# A nanobody against a pentapeptide repeat protein

The target, a pentapeptide repeat-containing protein from the Terrabacteria group (possibly one domain of it): MANQQHYSILNHGVSLWNLWRKEHPDILPDLSGLILIKANLNRANLSRADLNRASLSRIDLSESNLSEANLSGAILYRANLNQTNLSKADLSLAFLVRSELIRANLRGASLKGANLSKVDLYSADLMFADLNGTDLSEANLSGACLNGSFLYRANLAYADLSDANLSGAILDEANLRGAIYAQEQFSRAKSYVNIIR

The starting binder, a 119-residue nanobody: QVQLQESGGGLVQAGGSLRLSCAASGYTGIPLLTAWYRQAPGKEREFVAAINLNGNTGYADSVKGRFTISRDNAKNTVYLQMNSLKPEDTAVYYCAALIADPYYVDDYWGQGTQVTVSS

The site lay mostly on target loops. The target's I35 and I37 met binder L33 in CDR1, F47 in the framework, and A50 and N52 in CDR2, while CDR2 also reached target G33, R53 and S55. Another hydrophobic patch, target Y77, F95 and V97, met binder L32 and the CDR3 residues L98, A100 and V105. Binder D107 formed a salt bridge with target R58.

All structures and binding effects here, however plausible, were computed rather than measured. Numbering is sequential along each chain and follows no antibody scheme. Every swap was made in the best binder so far, called the parent.

## CDR2, CDR3 and the hydrophobic patches

Trial 1, V105W, brought a decline in predicted affinity. In CDR3, valine had rested against target Y77, F95 and V97. With tryptophan the binder could not be placed reliably, so contacts offered no explanation.

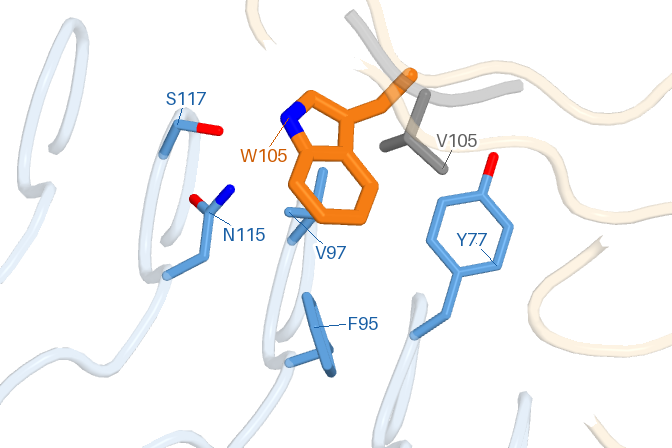
V105W near target Y77, F95 and V97, with the old side chain gray, the new one orange and target residues blue. Each close-up shows one of several predicted models, with close polar atoms joined by dashes; the text goes by what most predictions agree on, which may be fewer bonds.

In trial 2, A100G/D107T was predicted to bind more weakly than the parent. These CDR3 swaps removed a methyl group that had touched target F95 and the charge that had paired with target R58. Either loss could have mattered, and the new pose was uncertain.

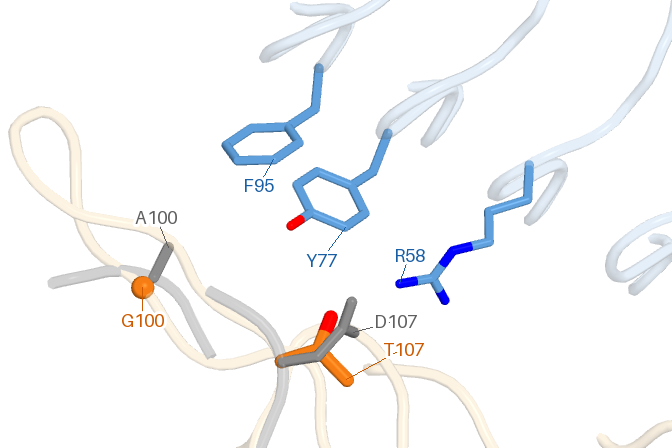
A100G/D107T laid onto the parent's pose, with target R58, Y77 and F95.

After A50V/A100L in trial 3, modelled affinity was reduced. The alanines had lain against target I35 and F95, respectively. Larger side chains may have crowded these contacts, but no dependable pose emerged, and neither swap was tested alone.

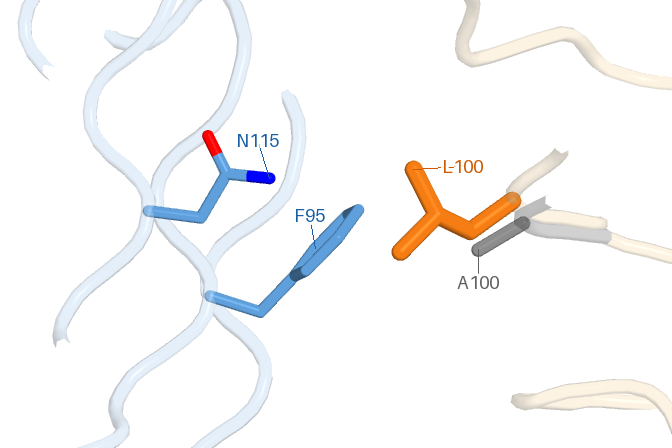
A100L laid onto the parent's pose, with target F95 and N115.

With N54E in place in trial 4, predicted binding was about the same as the parent's. Glutamate kept this CDR2 position against target R53 and added a salt bridge. Binder D106 and D107 gained hydrogen bonds to target Y77, while binder L33 and N56 lost packing against target I35 and G33. The changes may have cancelled, and the swap was not kept.

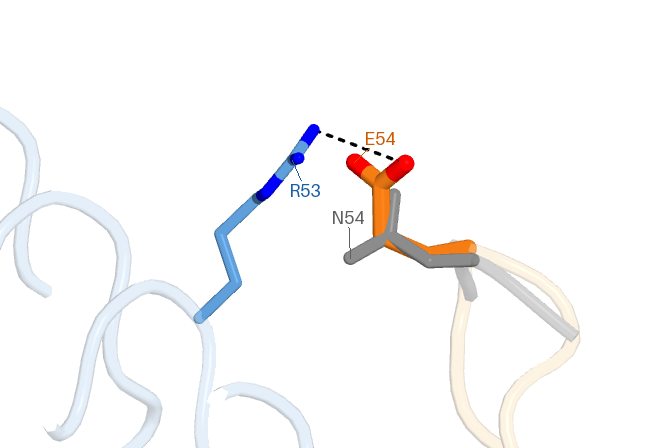
N54E beside target R53.

In trial 5, the computed effect of N54D/V105W was favorable. Binder D54 formed a salt bridge with target R53, and binder W105 lay against target F95 and V97, giving up valine's contact with Y77. Binder D106 gained bonds to target Y77 and R78, and binder L98 replaced A100 against target F95. The packing losses of trial 4 recurred.

Since V105W alone had fared worse, aspartate appeared to help in the presence of tryptophan, though it was never tested without it. The pair became the new parent.

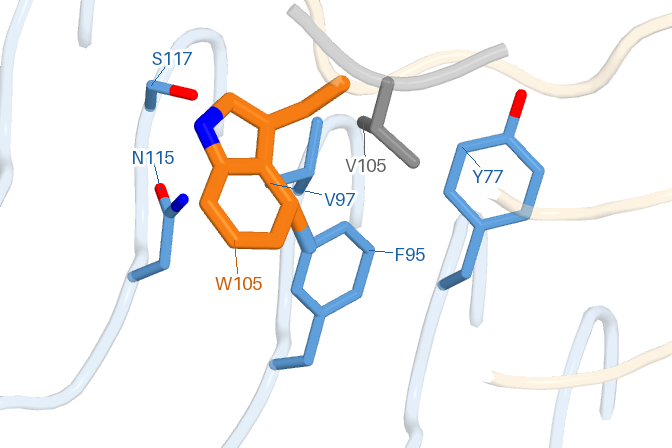
V105W among target Y77, F95, V97, N115 and S117.

## CDR1, CDR2 and the contacts around target I35 and Y77

Trial 6's variant, A50F, behaved in the model as a severely compromised binder. Alanine had sat against target I35 in the starting design, and the variant found no trustworthy pose. Together with trial 3, this suggested little spare room at this CDR2 position.

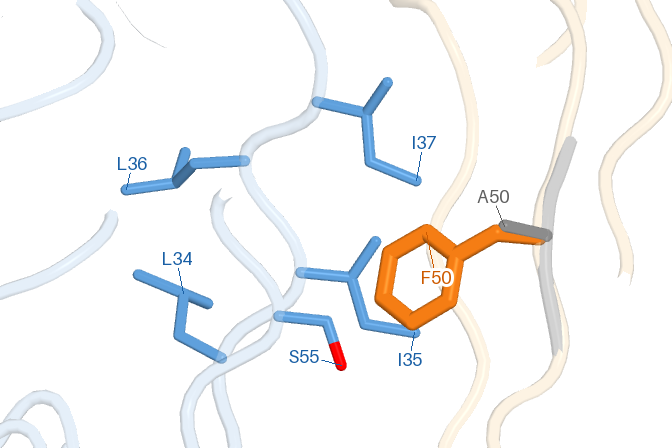
A50F laid onto the parent's pose, near target I35, I37 and S55.

Trial 7, L32Y/L33V in CDR1, produced a decline in computed affinity. Tyrosine kept leucine's contacts with target I75 and F95, but valine only grazed target I37 and S55, where leucine had packed against I37. Shorter reach was a plausible cost, although tyrosine could have contributed.

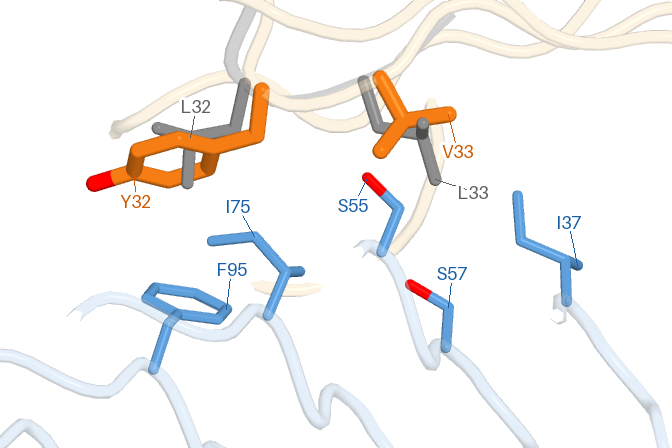
L32Y/L33V with target I37, S55, I75 and F95.

In trial 8, G58M/D107Y was expected to be a far weaker binder than the parent. Binder G58 in CDR2 had just brushed target I35, while binder D107 had paired with target R58 and both touched and hydrogen-bonded to target Y77. The new pose was unresolved, leaving added bulk and lost charge as possible causes.

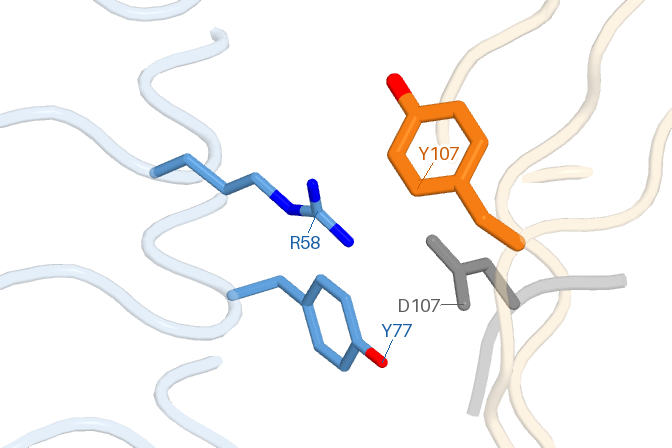
D107Y beside target R58 and Y77.

After N52D in trial 9, predicted affinity was greatly reduced. This CDR2 asparagine had leaned on target I35 and hydrogen-bonded to target S55. Aspartate has nearly the same shape, but is charged and lacks the amide's hydrogen-bond donor. The site probably favored the neutral amide, though no reliable pose confirmed this.

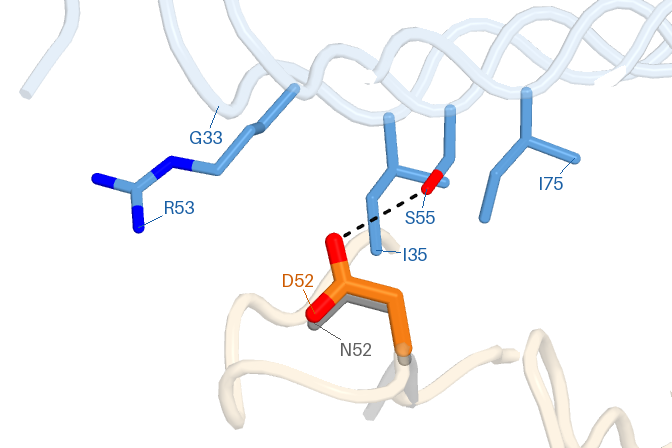
N52D among target G33, I35, R53 and S55.

With N52D/W105F in trial 10, modelled binding was far weaker than the parent's, and the pose was doubtful. Phenylalanine offered a smaller ring to target F95 and V97. Since N52D alone had caused a large drop, the trial showed only that W105F did not rescue it.

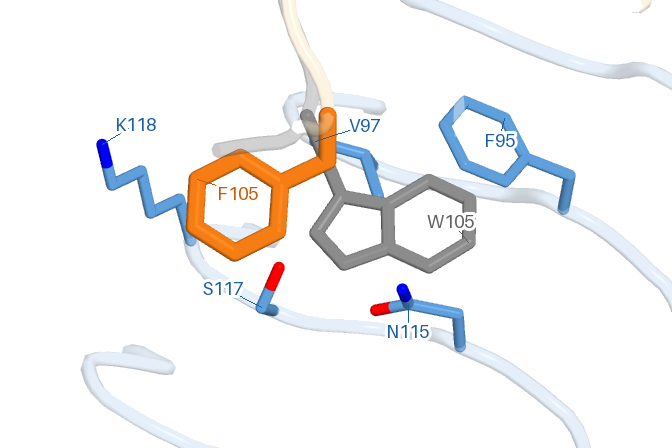
W105F laid onto the parent's pose, near target F95, V97 and K118.

## CDR3 and the target's arginines

In trial 11, the predicted effect of W105I/D106Y was strongly unfavorable. Binder W105 had covered target F95 and V97, and binder D106 had hydrogen-bonded to target Y77 and formed salt bridges with target R78 and R98. Tyrosine could not supply that charge, but with paired swaps and no settled pose, the cause remained open.

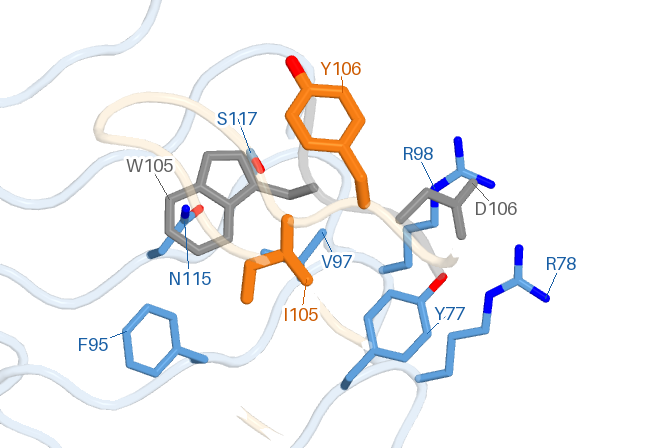
W105I/D106Y with target Y77, R78, F95, V97 and R98.

Trial 12's variant, D107E, behaved as an improved binder in the prediction and became the parent. Glutamate kept the salt bridge to target R58 and the packing against target Y77, but lost aspartate's hydrogen bonds to that tyrosine. Binder D106 also lost its bridge to target R78. The longer acid may have reached its partner more comfortably, but the contacts did not explain the gain.

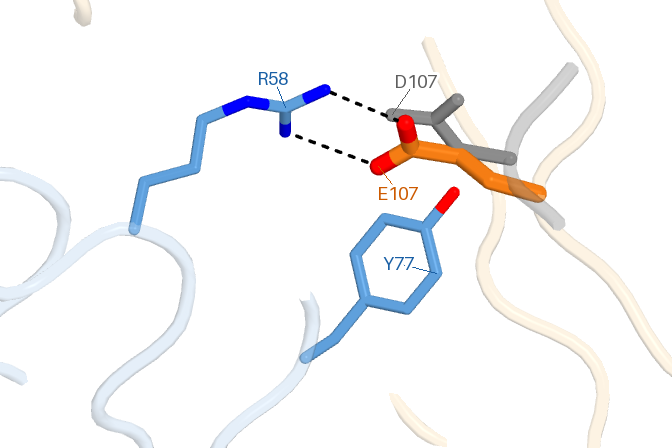
D107E beside target R58 and Y77.

## The binder loops along target I35 and F95

Trial 13, N52L/G58S, brought a steep decline in expected affinity and gave no credible pose. Leucine could not make asparagine's side-chain hydrogen bond to target S55, and serine added a side chain where glycine had skimmed target I35. Either CDR2 swap might have been responsible.

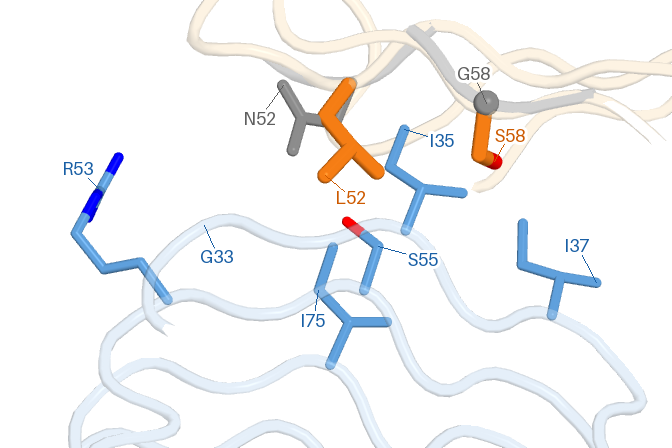
N52L/G58S laid onto the parent's pose, near target I35, I37 and S55.

In trial 14, G58M alone was predicted to bind far more weakly than the parent. Yet methionine packed against target I35, which glycine had hardly reached, so the contacts did not account for the loss. Glycine may have permitted a backbone shape or close approach that larger residues hindered.

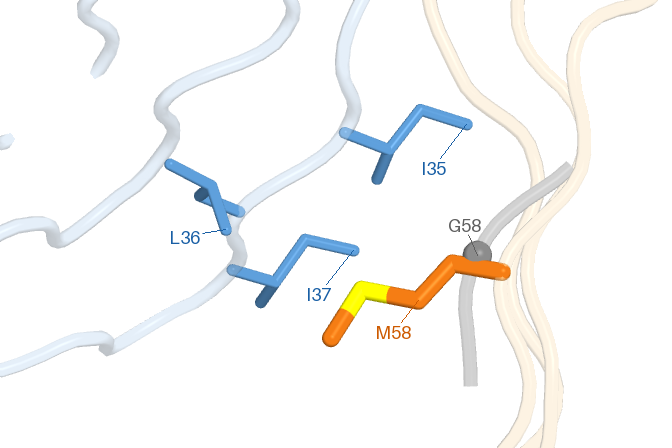
G58M beside target I35, L36 and I37.

After L32W in trial 15, computed affinity was reduced. Tryptophan preserved CDR1's contacts with target I75 and F95, but binder L98 lost target Y77, and binder D106 lost its bridge to target R98. Here and in trial 7, an aromatic ring reached no new partners, suggesting that leucine was already large enough.

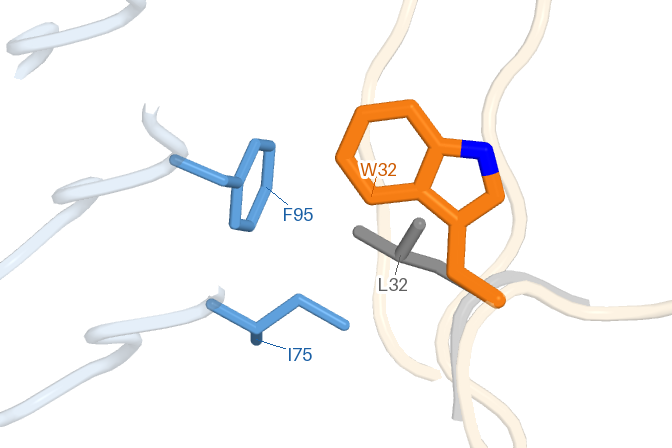
L32W beside target I75 and F95.

With L53I/I99L in trial 16, predicted binding was stronger than the parent's, and both swaps were carried forward. In CDR2, isoleucine lightly touched target R53, whereas leucine had made no lasting contact. In CDR3, position 99 stayed at the fringe of target F95. Binder framework residue Y37 gained contact with target I37, so the benefit may have been indirect, and neither swap could be credited alone.

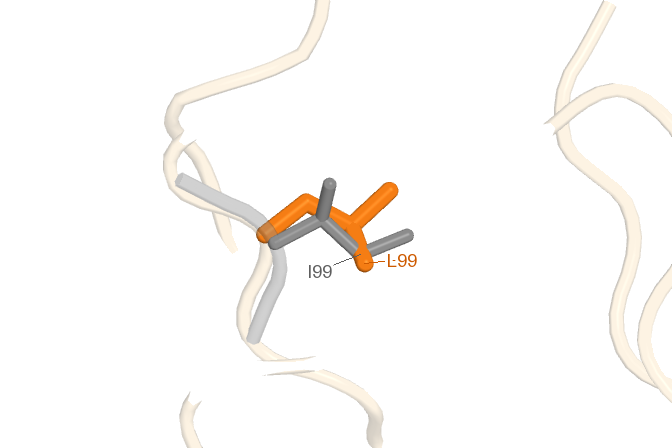
I99L, with no target residue near enough to be drawn.

In trial 17, the modelled effect of G58I/W105S was strongly unfavorable. Isoleucine packed against target I35, while serine gave up tryptophan's hold on target F95. Binder L32 gained target I75, but binder L33 and Y37 left target I37, and binder R45 lost a backbone hydrogen bond to target K38. The result echoed trial 14, although losing the ring could also have mattered.

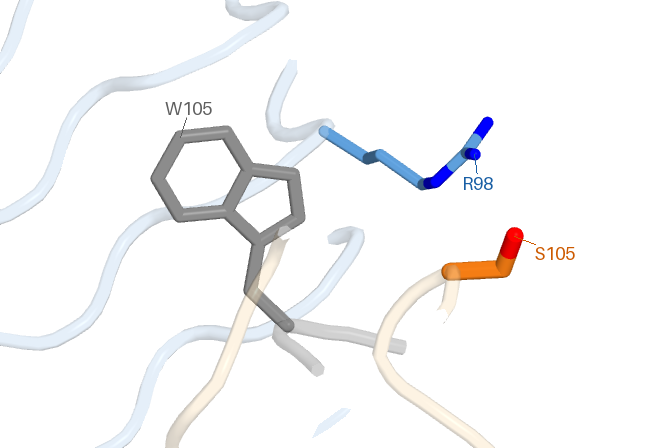
W105S with target R98, the parent laid onto the variant's pose.

Trial 18's variant, N56S, behaved as a much poorer binder in the model. This CDR2 asparagine had touched target M1 and hydrogen-bonded to the backbone of target G33. Serine, probably too short for either contact, merely brushed target I35, and binder N52 lost its packing there.

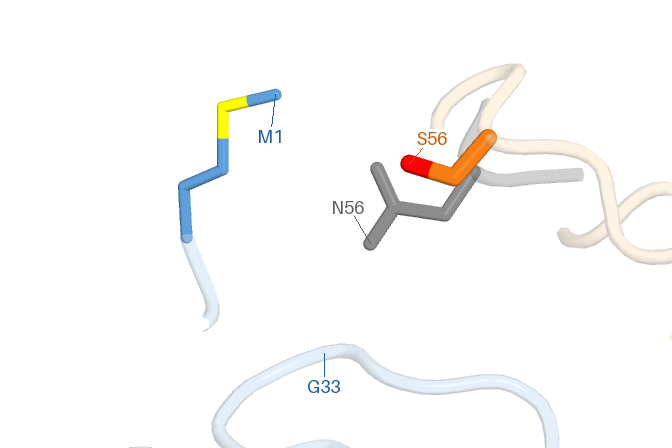
N56S with target M1 and G33.

## The interface as a whole

The best design came from trial 16 and carried L53I/N54D/I99L/V105W/D107E. It was predicted to bind far better than the start, with a confidently modelled interface.

Its sequence: QVQLQESGGGLVQAGGSLRLSCAASGYTGIPLLTAWYRQAPGKEREFVAAINIDGNTGYADSVKGRFTISRDNAKNTVYLQMNSLKPEDTAVYYCAALLADPYYWDEYWGQGTQVTVSS

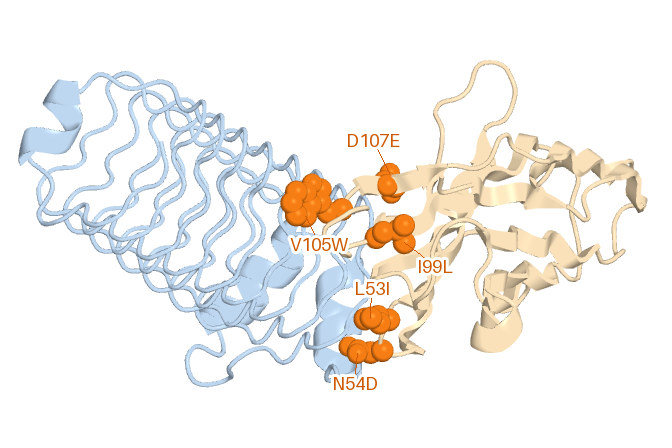
The final complex, with the target pale blue, the binder pale orange and side chains that differ from the start as orange spheres.

The predictions favored hydrophobic cover for both patches: binder L33, Y37 and F47 against target I37, and binder L32, L98 and W105 around target F95, with L98 also reaching target Y77. They favored acids opposite the arginines, with binder D54, D106 and E107 facing target R53, R98 and R58, respectively. Binder W105 was favored only alongside D54. In CDR2, they favored asparagines at 52 and 56, bonding to target S55 and the G33 backbone, with alanine at 50 and glycine at 58.

The changes to avoid, by these predictions, were added bulk at binder positions 50 and 58, replacement of either asparagine, and aromatic rings at 32. On the weaker evidence of paired swaps, they also argued against shortening binder L33 or W105 and against removing the negative charge at 106 or 107.